The target is a protein from Gifsy-1, a prophage of Salmonella. The site of interest is a surface of strands and adjoining loops that mixes acidic side chains with hydrophobic ones, and the binder is a nanobody of 114 residues.

Target sequence: MKRFISTLVLLCLLTLPAVSQELEEELRFKPGASSIQIKRGIARGESMRFLLGARGGQKMNVVVQSLENNAIFEVVGDGGPLGNSQESAGKQKWSGTLPGYADGTYAIIVSSTRGGSEFNLYVEIR

Starting nanobody: QVQLVESGGGLVQAGGSLRLSCAASGSTLRFLKMGWYRQAPGKQRELVAAIYLRGRIEYADSVKGRFTLSRDNAKNTVYLQMNSLKPEDTAVYYCNVSLRTDYWGQGTQVTVSS

In silico complex, binder last:
């Protein structure tokens, strides 16, 4: 009987993540395309970081849709979240002019307000 | 969480060289930006050099041709090779990395004497 208690405690320790809860994928537009749409899933407590390159001054549009209306995102550049400080909250739609003048690296971080999420992500750069 | 370990600063005569290094730990994700800023007394902190995730490197005009930034992705480390140092390069040099937010080192003093 005491051995089952020790096993349960060990399982709790084994569930503590030593690894980042954030997954990472590069977005690659098809040649000549200005937009991409992808379908992905995240488990409970996960987020997915989508990386892309873009030039300063371009306008980016981002939309996320999810089956349970629970996917949200944040857009981040090399200087932190894009927009004013209040625009760092999770979003389901966002448009903005990208800062900077050099080829920049940007991230769209998709997470869930509750549980796991299966979502469509639409990204357009024009 | 993210920790930055800077080394390589010090005192050097004009025309000399120094190599700064900054090792980042505490994250397995690739940084969007890694690089160096500097701040001289009475001046604002300014960019010296940055390398972006996709390998583009940006230099301040005042250091182009004299400083070289490089990155070892396996060690999450950036190096700043500073050649032909001038008294005007005297400053505290801060390592900078970007993930979701910016992280800063504590700074290392570089002093270039005449």
């Amino acid at each position: 009987m005491k051995r089952f208690i020790s096993t349960l405690v060990l399982l709790c320790l084994l569930t503590l993540p030593a690894v980042s809860q954030e997954l990472e994928e590069e977005l690659r537009f098809k040649p000549g395309a200005s937009s991409i749409q992808i379908k992905r899933g995240i488990a409970r407590g996960e987020s997915m970081r989508f990386l892309l390159g873009a030039r300063g001054g371009q306008k980016m549009n981002v939309v996320v849709q999810s089956l349970e209306n629970n996917a949200i995102f944040e857009v981040v550049g090399d200087g932190g979240p894009l927009g004013n400080s209040q625009e760092s909250a999770g979003k389901q739609k966002w448009s903005g002019t990208l800062p900077g003048y050099a080829d920049g690296t940007y991230a769209i971080i998709v997470s869930s307000t509750r549980g796991g999420s299966e979502f469509n992500l639409y990204v357009e750069i024009r | 969480q993210v920790q930055l370990v800077e080394s390589g600063g010090g005192l050097v005569q004009a025309g000399g060289s120094l190599r700064l290094s900054c090792a980042a730990s505490g994250s397995t994700l690739r940084f969007l930006k890694m690089g160096w800023y500097r701040q001289a007394p009475g001046k604002q902190r300014e960019l010296v050099a940055a390398i972006y995730l996709r390998g583009r490197i940006e230099y301040a005009d005042s250091v182009k041709g004299r400083f070289t930034l490089s990155r070892d992705n396996a060690k999450n480390t950036v190096y700043l090779q500073m050649n032909s140092l001038k008294p005007e390069d005297t400053a505290v040099y801060y390592c900078n990395v970007s993930l979701r937010t910016d992280y800063w080192g504590q700074g290392t003093q570089v002093t270039v004497s005449s």

Residues are numbered sequentially along each chain, without an antibody numbering scheme. All structures and outcomes here are computed, with mutations judged at the modelled interface and nothing measured. Each variant is made from, and compared with, the working design, meaning the best one so far.

In the starting model, the nanobody's CDR1 lies against target Glu22, Glu24, Glu26 and Arg49. CDR2 reaches from target Leu51 to Asp78 and Asp103, while CDR3 meets target Glu74 and Asp78.

The first variant, p.Tyr52Met, replaces a CDR2 ring that packs against target Asp78. It is predicted to be severely damaging, and the starting design stays. No reliable binding mode emerges, which suggests that a flexible methionine cannot supply the broad, rigid surface of tyrosine.

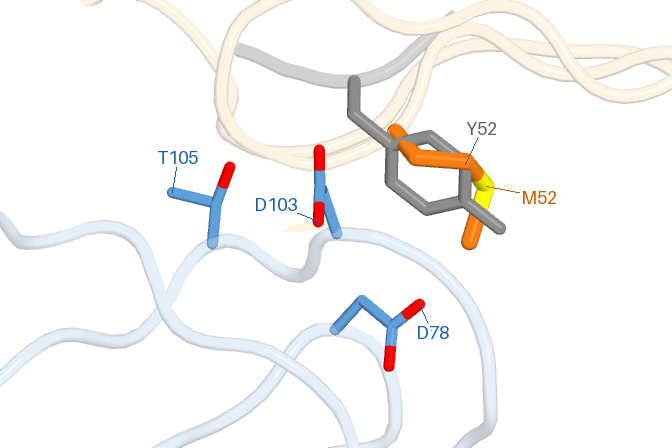
Overlay of p.Tyr52Met on the earlier pose near target Asp78, Asp103 and Thr105, with the old side chain gray, the new one orange and target residues blue. Here and below, any dashes link polar atoms that lie close in one sampled model; the discussion ignores those that don't recur across predictions.

In CDR3, p.Asp102Glu lengthens a side chain that only grazes target Asp78 and Gly79. The mutation is predicted to be advantageous and enters the working design. Glutamate now rests against target Gly79, probably because its extra methylene provides reach without altering the charge.

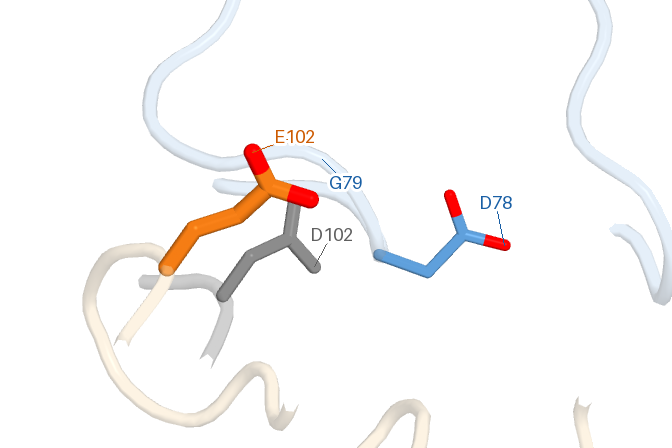
The p.Asp102Glu mutation beside target Asp78 and Gly79.

Next, p.Arg56Leu removes a CDR2 arginine that, in the current model, lies against target Ala102 and hydrogen-bonds to its backbone. This is predicted to be harmless, though with no gain it is not kept. Leucine packs against target Ala102 and Asp103, and the nanobody's Arg54 gains a backbone hydrogen bond to that aspartate. These contacts may offset the lost bond.

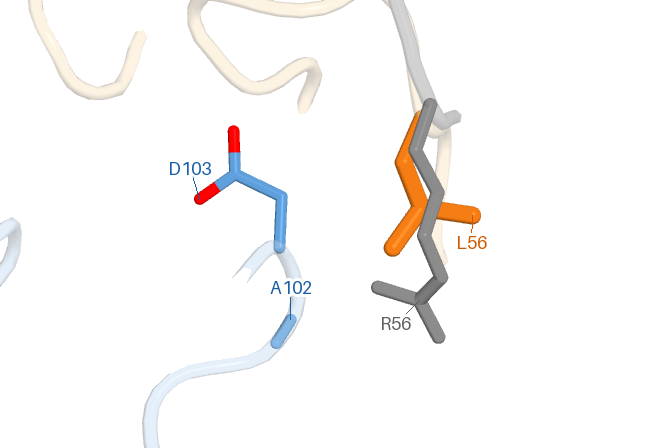
The p.Arg56Leu mutation with target Ala102 and Asp103.

Nearby, p.Arg54Thr alters the CDR2 residue that forms a salt bridge with target Glu26. The substitution is predicted to be very harmful and is dropped. The complex can no longer be modelled with confidence. Threonine is short and neutral, so it presumably cannot reach or pair with the acidic groups around it.

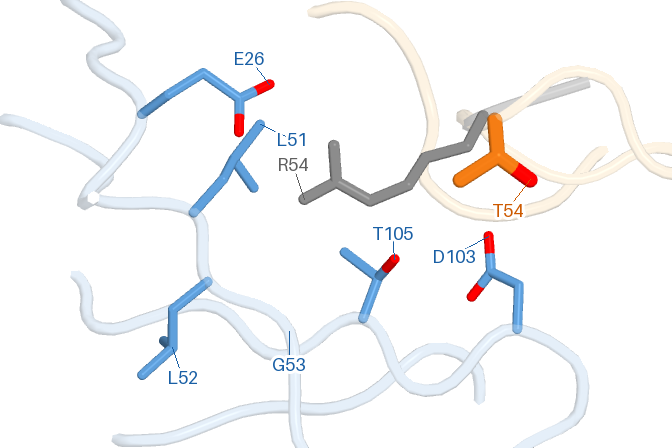
Overlay of p.Arg54Thr on the earlier pose, with target residues including Glu26, Asp103 and Thr105.

With p.Tyr52Arg, a positive side chain replaces the ring that now sits against target Asp78 and Asp103. The result is predicted to be highly damaging, and tyrosine stays. No convincing pose is found, even with two acids available as partners. Shape seems to matter more here than complementary charge.

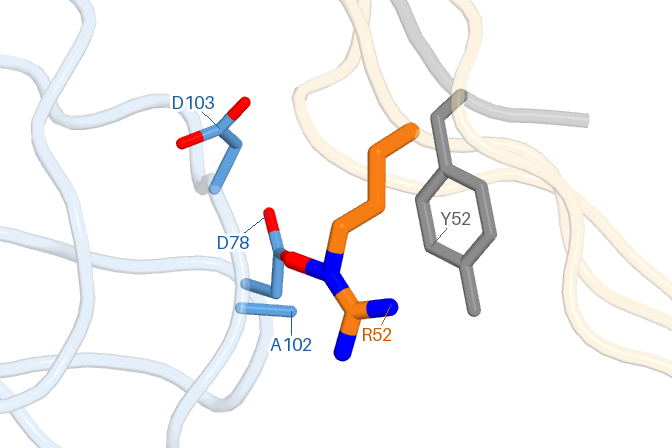
The p.Tyr52Arg mutation near target Asp78, Ala102 and Asp103.

A double variant combines p.Tyr52Leu with p.Arg100Tyr. The tyrosine it removes touches target Asp78 and Asp103, while the CDR3 arginine forms salt bridges with target Glu22 and Glu74 and leans on Ile109. Together the mutations are predicted to be strongly harmful, and neither is kept. The new leucine meets target Asp78 and Tyr101, and the new tyrosine hydrogen-bonds to target Glu22 and still touches Ile109. Losing the ring at position 52 is a plausible cause, but the two effects cannot be separated.

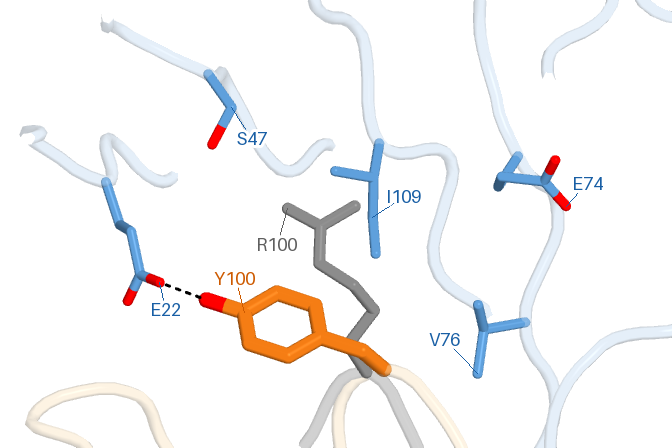
The p.Arg100Tyr mutation among target residues including Glu22, Glu74 and Ile109.

The mutation p.Glu102Tyr puts a ring where the nanobody's glutamate rests on target Gly79. It is predicted to be tolerated, and the working design is unchanged. Tyrosine covers target Gly79 and Gly80 and hydrogen-bonds to the Gly79 backbone. This edge of the site apparently has room for bulk, but the added contact brings no net benefit.

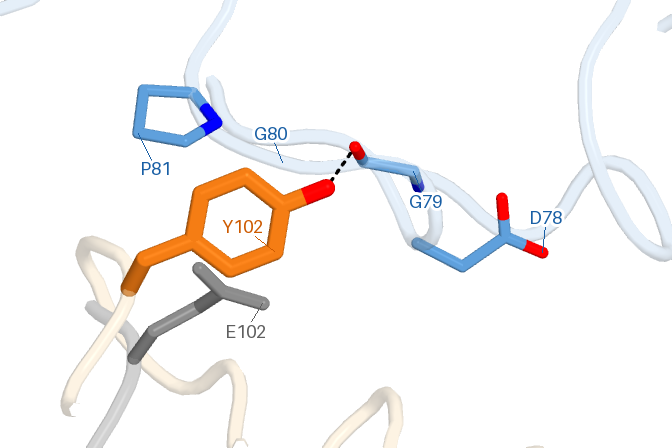
The p.Glu102Tyr mutation along target Asp78, Gly79, Gly80 and Pro81.

Back in CDR2, p.Tyr52Asp exchanges the ring against target Asp78 and Asp103 for a small acid. This is predicted to be severely damaging and is discarded. The model gives no dependable placement of the nanobody. Aspartate removes the aromatic surface, as the other replacements here do, and probably adds repulsion from the two target acids.

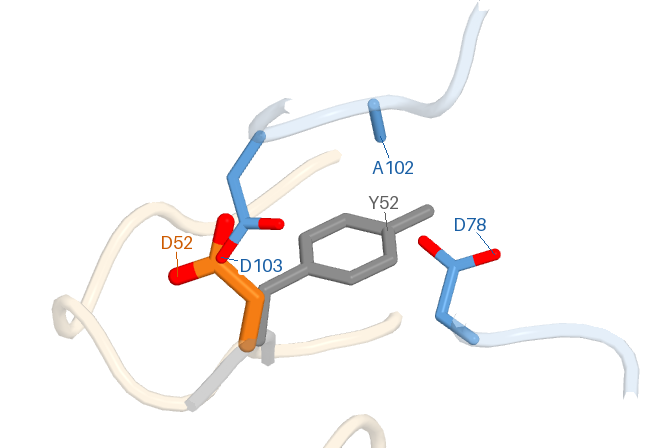
Overlay of p.Tyr52Asp on the earlier pose near target Asp78, Ala102 and Asp103.

One position along, p.Leu53Phe enlarges a side chain that packs against target Leu51. The change is predicted to be harmless but no improvement, so leucine remains. Phenylalanine spreads over target Glu26, Leu51, Leu52 and Thr105. The nanobody's Arg30, Leu32 and Arg54 pick up contacts, while its Tyr52 loses touch with target Asp78, so gains and losses may cancel.

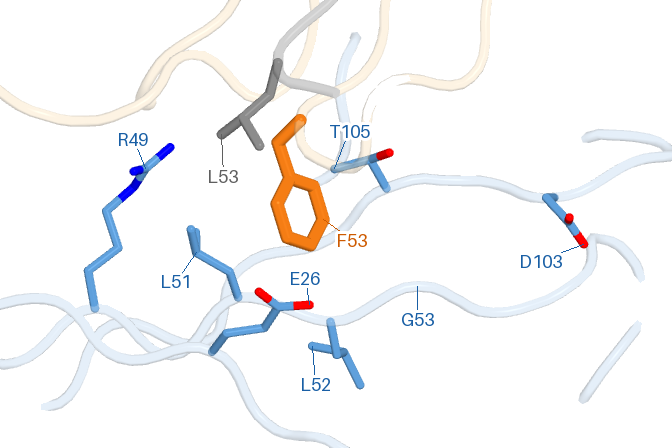
The p.Leu53Phe mutation with target residues including Glu26, Leu51, Leu52 and Thr105.

In CDR1, p.Arg30Glu reverses the charge of a residue that forms salt bridges with target Glu24 and Glu26 and a backbone hydrogen bond with Arg49. The reversal is predicted to be very harmful and is not adopted. No trustworthy complex results, most likely because two attractive pairings become repulsive.

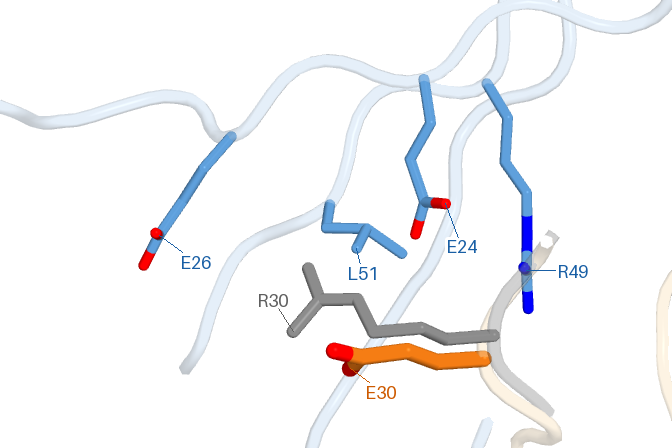
The p.Arg30Glu mutation facing target Glu24, Glu26, Arg49 and Leu51.

The pair p.Leu29Arg and p.Arg30His changes that same arginine along with its neighbor, which packs against target Glu22, Glu24 and Arg49. The combination is predicted to be highly damaging, and both are dropped. The binding mode becomes uncertain. Histidine is shorter and mostly neutral, and an arginine one position over evidently does not compensate, although either mutation could be responsible.

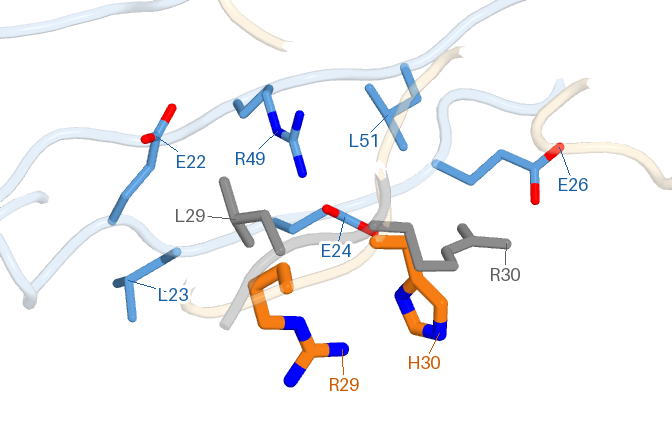
The p.Leu29Arg and p.Arg30His mutations near target Glu22, Glu24, Glu26 and Arg49.

In CDR3, p.Arg100Asp reverses the charge of the residue that pairs with target Glu22 and Glu74 and touches Ile109. This is predicted to be helpful, and it joins Glu102 in the working design. Aspartate makes only glancing contact with target Glu74, Val76, Pro81 and Ile109, so its own contacts do not explain the gain. Elsewhere, the nanobody's Leu32 reaches target Val76 and its Ser98 hydrogen-bonds to the backbone of target Gly77. A small polar residue may let the surrounding loops settle closer.

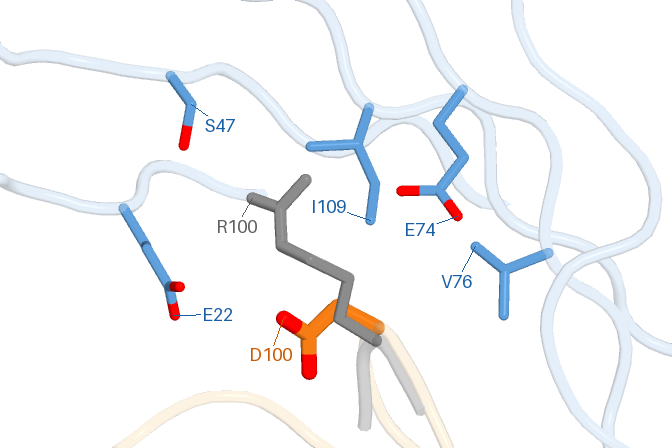
The p.Arg100Asp mutation with target residues including Glu22, Glu74, Val76 and Ile109.

Another variant carries p.Leu32His and p.Arg56Lys. The CDR1 leucine lies against target Val76, Gly77 and Asp78, and the arginine here rests on target Asp103. The pair is predicted to be severely harmful and is set aside. No credible pose remains. Since position 56 accepts leucine in an earlier design, suspicion falls on the polar histidine disrupting hydrophobic packing, though neither mutation is tested alone.

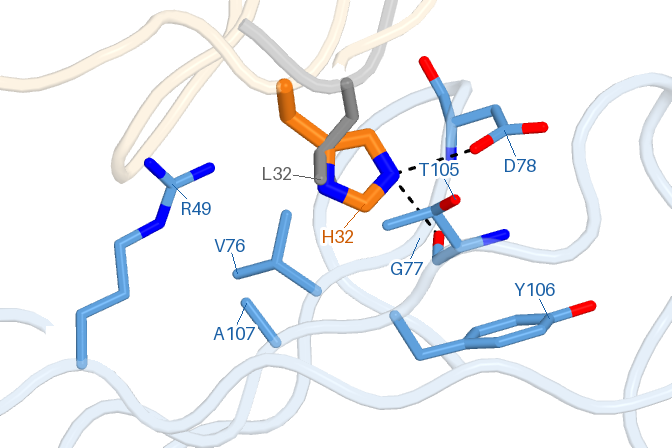
The p.Leu32His mutation among target residues including Val76, Gly77, Asp78 and Thr105.

With p.Gly55Met, a side chain is added at a CDR2 position that just brushes target Asp103. The addition is predicted to be very damaging, so glycine stays. The nanobody has no well-defined placement afterward. Glycine can adopt backbone angles that are unfavorable for other residues, and the loop may need that freedom or simply lack room.

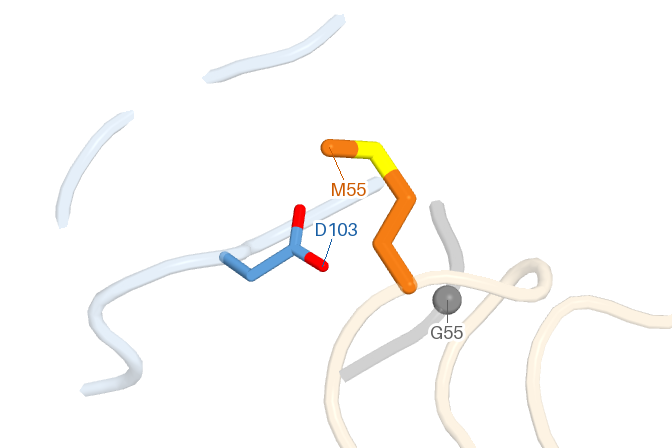
Overlay of p.Gly55Met on the earlier pose beside target Asp103.

The mutations p.Met34Arg and p.Ser98Leu come together. The CDR1 methionine has no consistent target contact, whereas the CDR3 serine touches target Asp78 and hydrogen-bonds to the backbones of Gly77 and Asp78. The variant is predicted to be advantageous, and both are carried forward. Leucine packs against target Val76, Asp78 and Gly80, while the new arginine makes no regular contact. The nanobody's Tyr52 gains target Ala102, its Leu32 loses target Gly77, its Lys33 lets go of target Asp78, and its Asp100 ends up near target Glu74. Hydrophobic packing by Leu98 is the more obvious explanation, but an indirect contribution from Arg34 cannot be excluded.

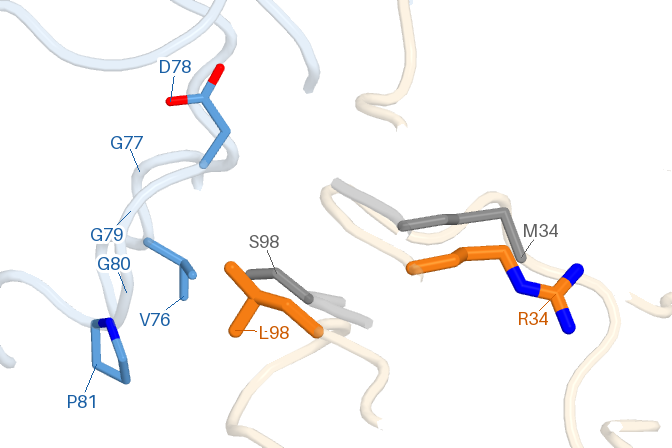
The p.Met34Arg and p.Ser98Leu mutations, with the target stretch from Val76 to Pro81.

Next, p.Glu102Asn shortens and neutralizes a CDR3 residue that by now has no steady contact with the target. It is predicted to be tolerated, without a gain that would replace the working design. Asparagine only skims target Gly80 and Pro81, consistent with a position now at the margin of the interface.

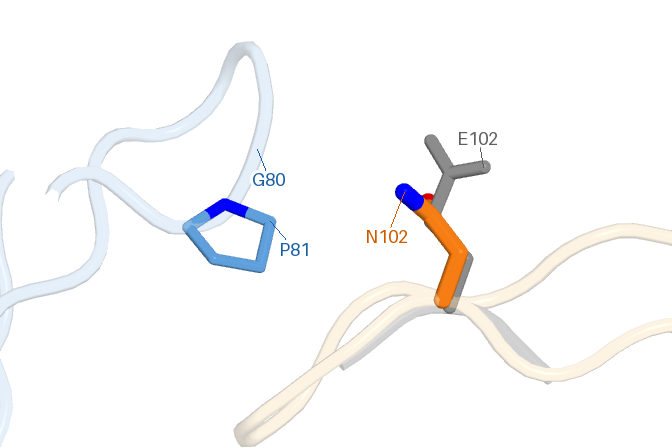
The p.Glu102Asn mutation near target Gly80 and Pro81.

A further variant pairs p.Leu53Lys with p.Leu98Ser. The first leucine lightly touches target Leu51, Asp103 and Thr105, and the second packs against target Val76, Asp78 and Gly80. This combination is predicted to be strongly damaging, and both leucines stay. The modelling settles on no clear pose. Earlier designs dock with serine at position 98, so a charge beside target Leu51 may be the problem, though lost packing or the presence of Arg34 could also matter.

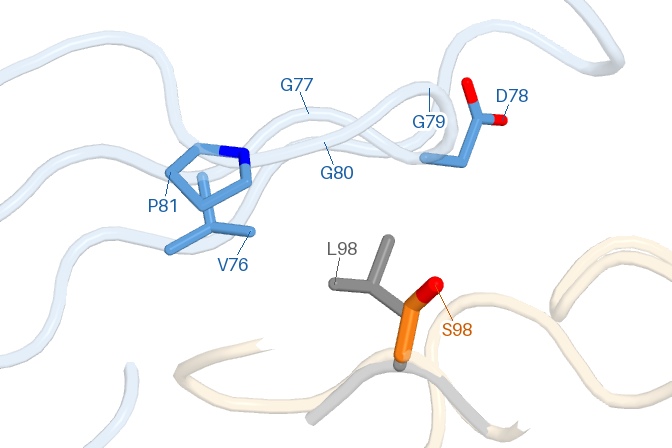
Overlay of p.Leu98Ser on the earlier pose, along target Val76 to Pro81.

The mutation p.Asp100Leu removes a negative charge that sits close to the like-charged target Glu74. It is predicted to be very harmful, and aspartate is retained. Leucine packs against target Ile109, but the nanobody's Leu32 loses contact with target Thr105. These small shifts hardly explain so large an effect. As with the earlier gain at this position, a small polar side chain may matter through the way the loops sit.

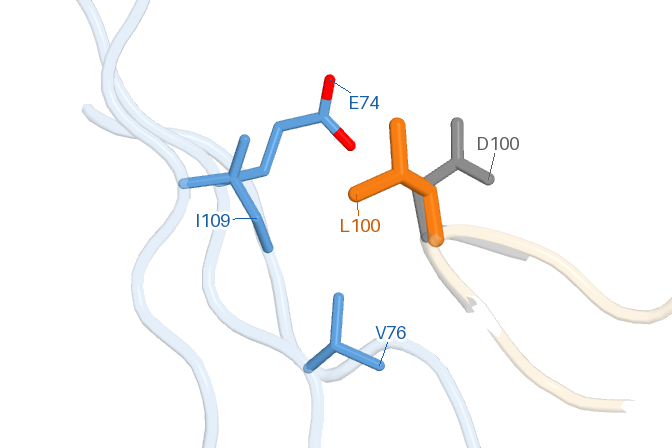
The p.Asp100Leu mutation with target Glu74, Val76 and Ile109.

In CDR1, p.Leu29Glu introduces an acid where leucine packs against target Glu22, Glu24 and Arg49. The substitution is predicted to be severely damaging and is not kept. Glutamate packs only against target Glu22, bringing like charges together, and the nanobody's Ser27 loses its hydrogen bond to that residue. Repulsion and reduced packing probably both contribute.

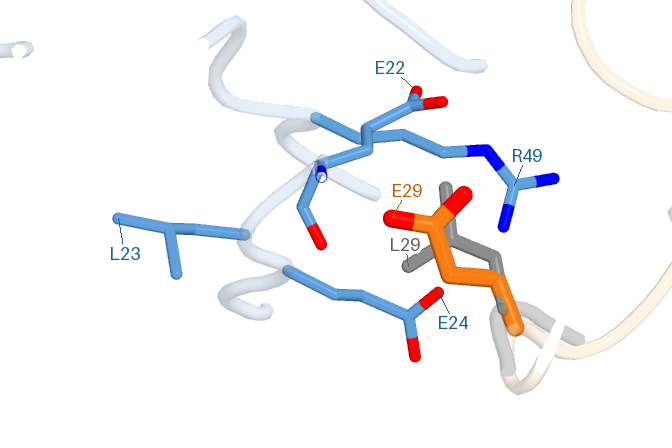
The p.Leu29Glu mutation near target Glu22, Leu23, Glu24 and Arg49.

The best design overall carries p.Met34Arg, p.Ser98Leu, p.Arg100Asp and p.Asp102Glu. It is predicted to be far better than the starting nanobody, and its interface is modelled with confidence.

Final nanobody: QVQLVESGGGLVQAGGSLRLSCAASGSTLRFLKRGWYRQAPGKQRELVAAIYLRGRIEYADSVKGRFTLSRDNAKNTVYLQMNSLKPEDTAVYYCNVLLDTEYWGQGTQVTVSS

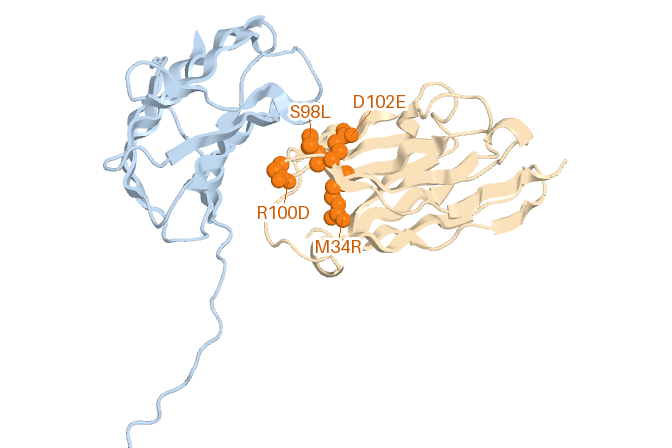
The final complex, with the target pale blue, the nanobody pale orange and the side chains that differ from the start as orange spheres.

Against this target, the predictions favor a CDR1 with Arg30 paired to target Glu24 and Glu26, flanked by hydrophobic side chains. These are Leu29 against target Glu22, Glu24 and Arg49, and probably Leu32 against target Val76 and Thr105. In CDR2 they favor Tyr52, whose ring finally contacts target Asp78 and the Tyr101 to Asp103 loop. They also favor glycine at position 55 and the long, basic Arg54, which ends up hydrogen-bonded to target Asp103 and Thr105. Position 53 accepts leucine or phenylalanine, and position 56 arginine or leucine.

In CDR3, the predictions favor Leu98 over target Val76, Asp78 and Gly80, at least alongside Arg34, and aspartate at position 100 despite the nearby target Glu74. Position 102 is permissive, with tyrosine and asparagine each matching glutamate. The changes they disfavor are acids at positions 29 and 30, loss of the ring at 52, a short neutral residue at 54, bulk at 55 and leucine at 100. An acidic target surface does not reward positive charge everywhere, since arginine is favored at positions 30 and 54 but not at 52 or 100.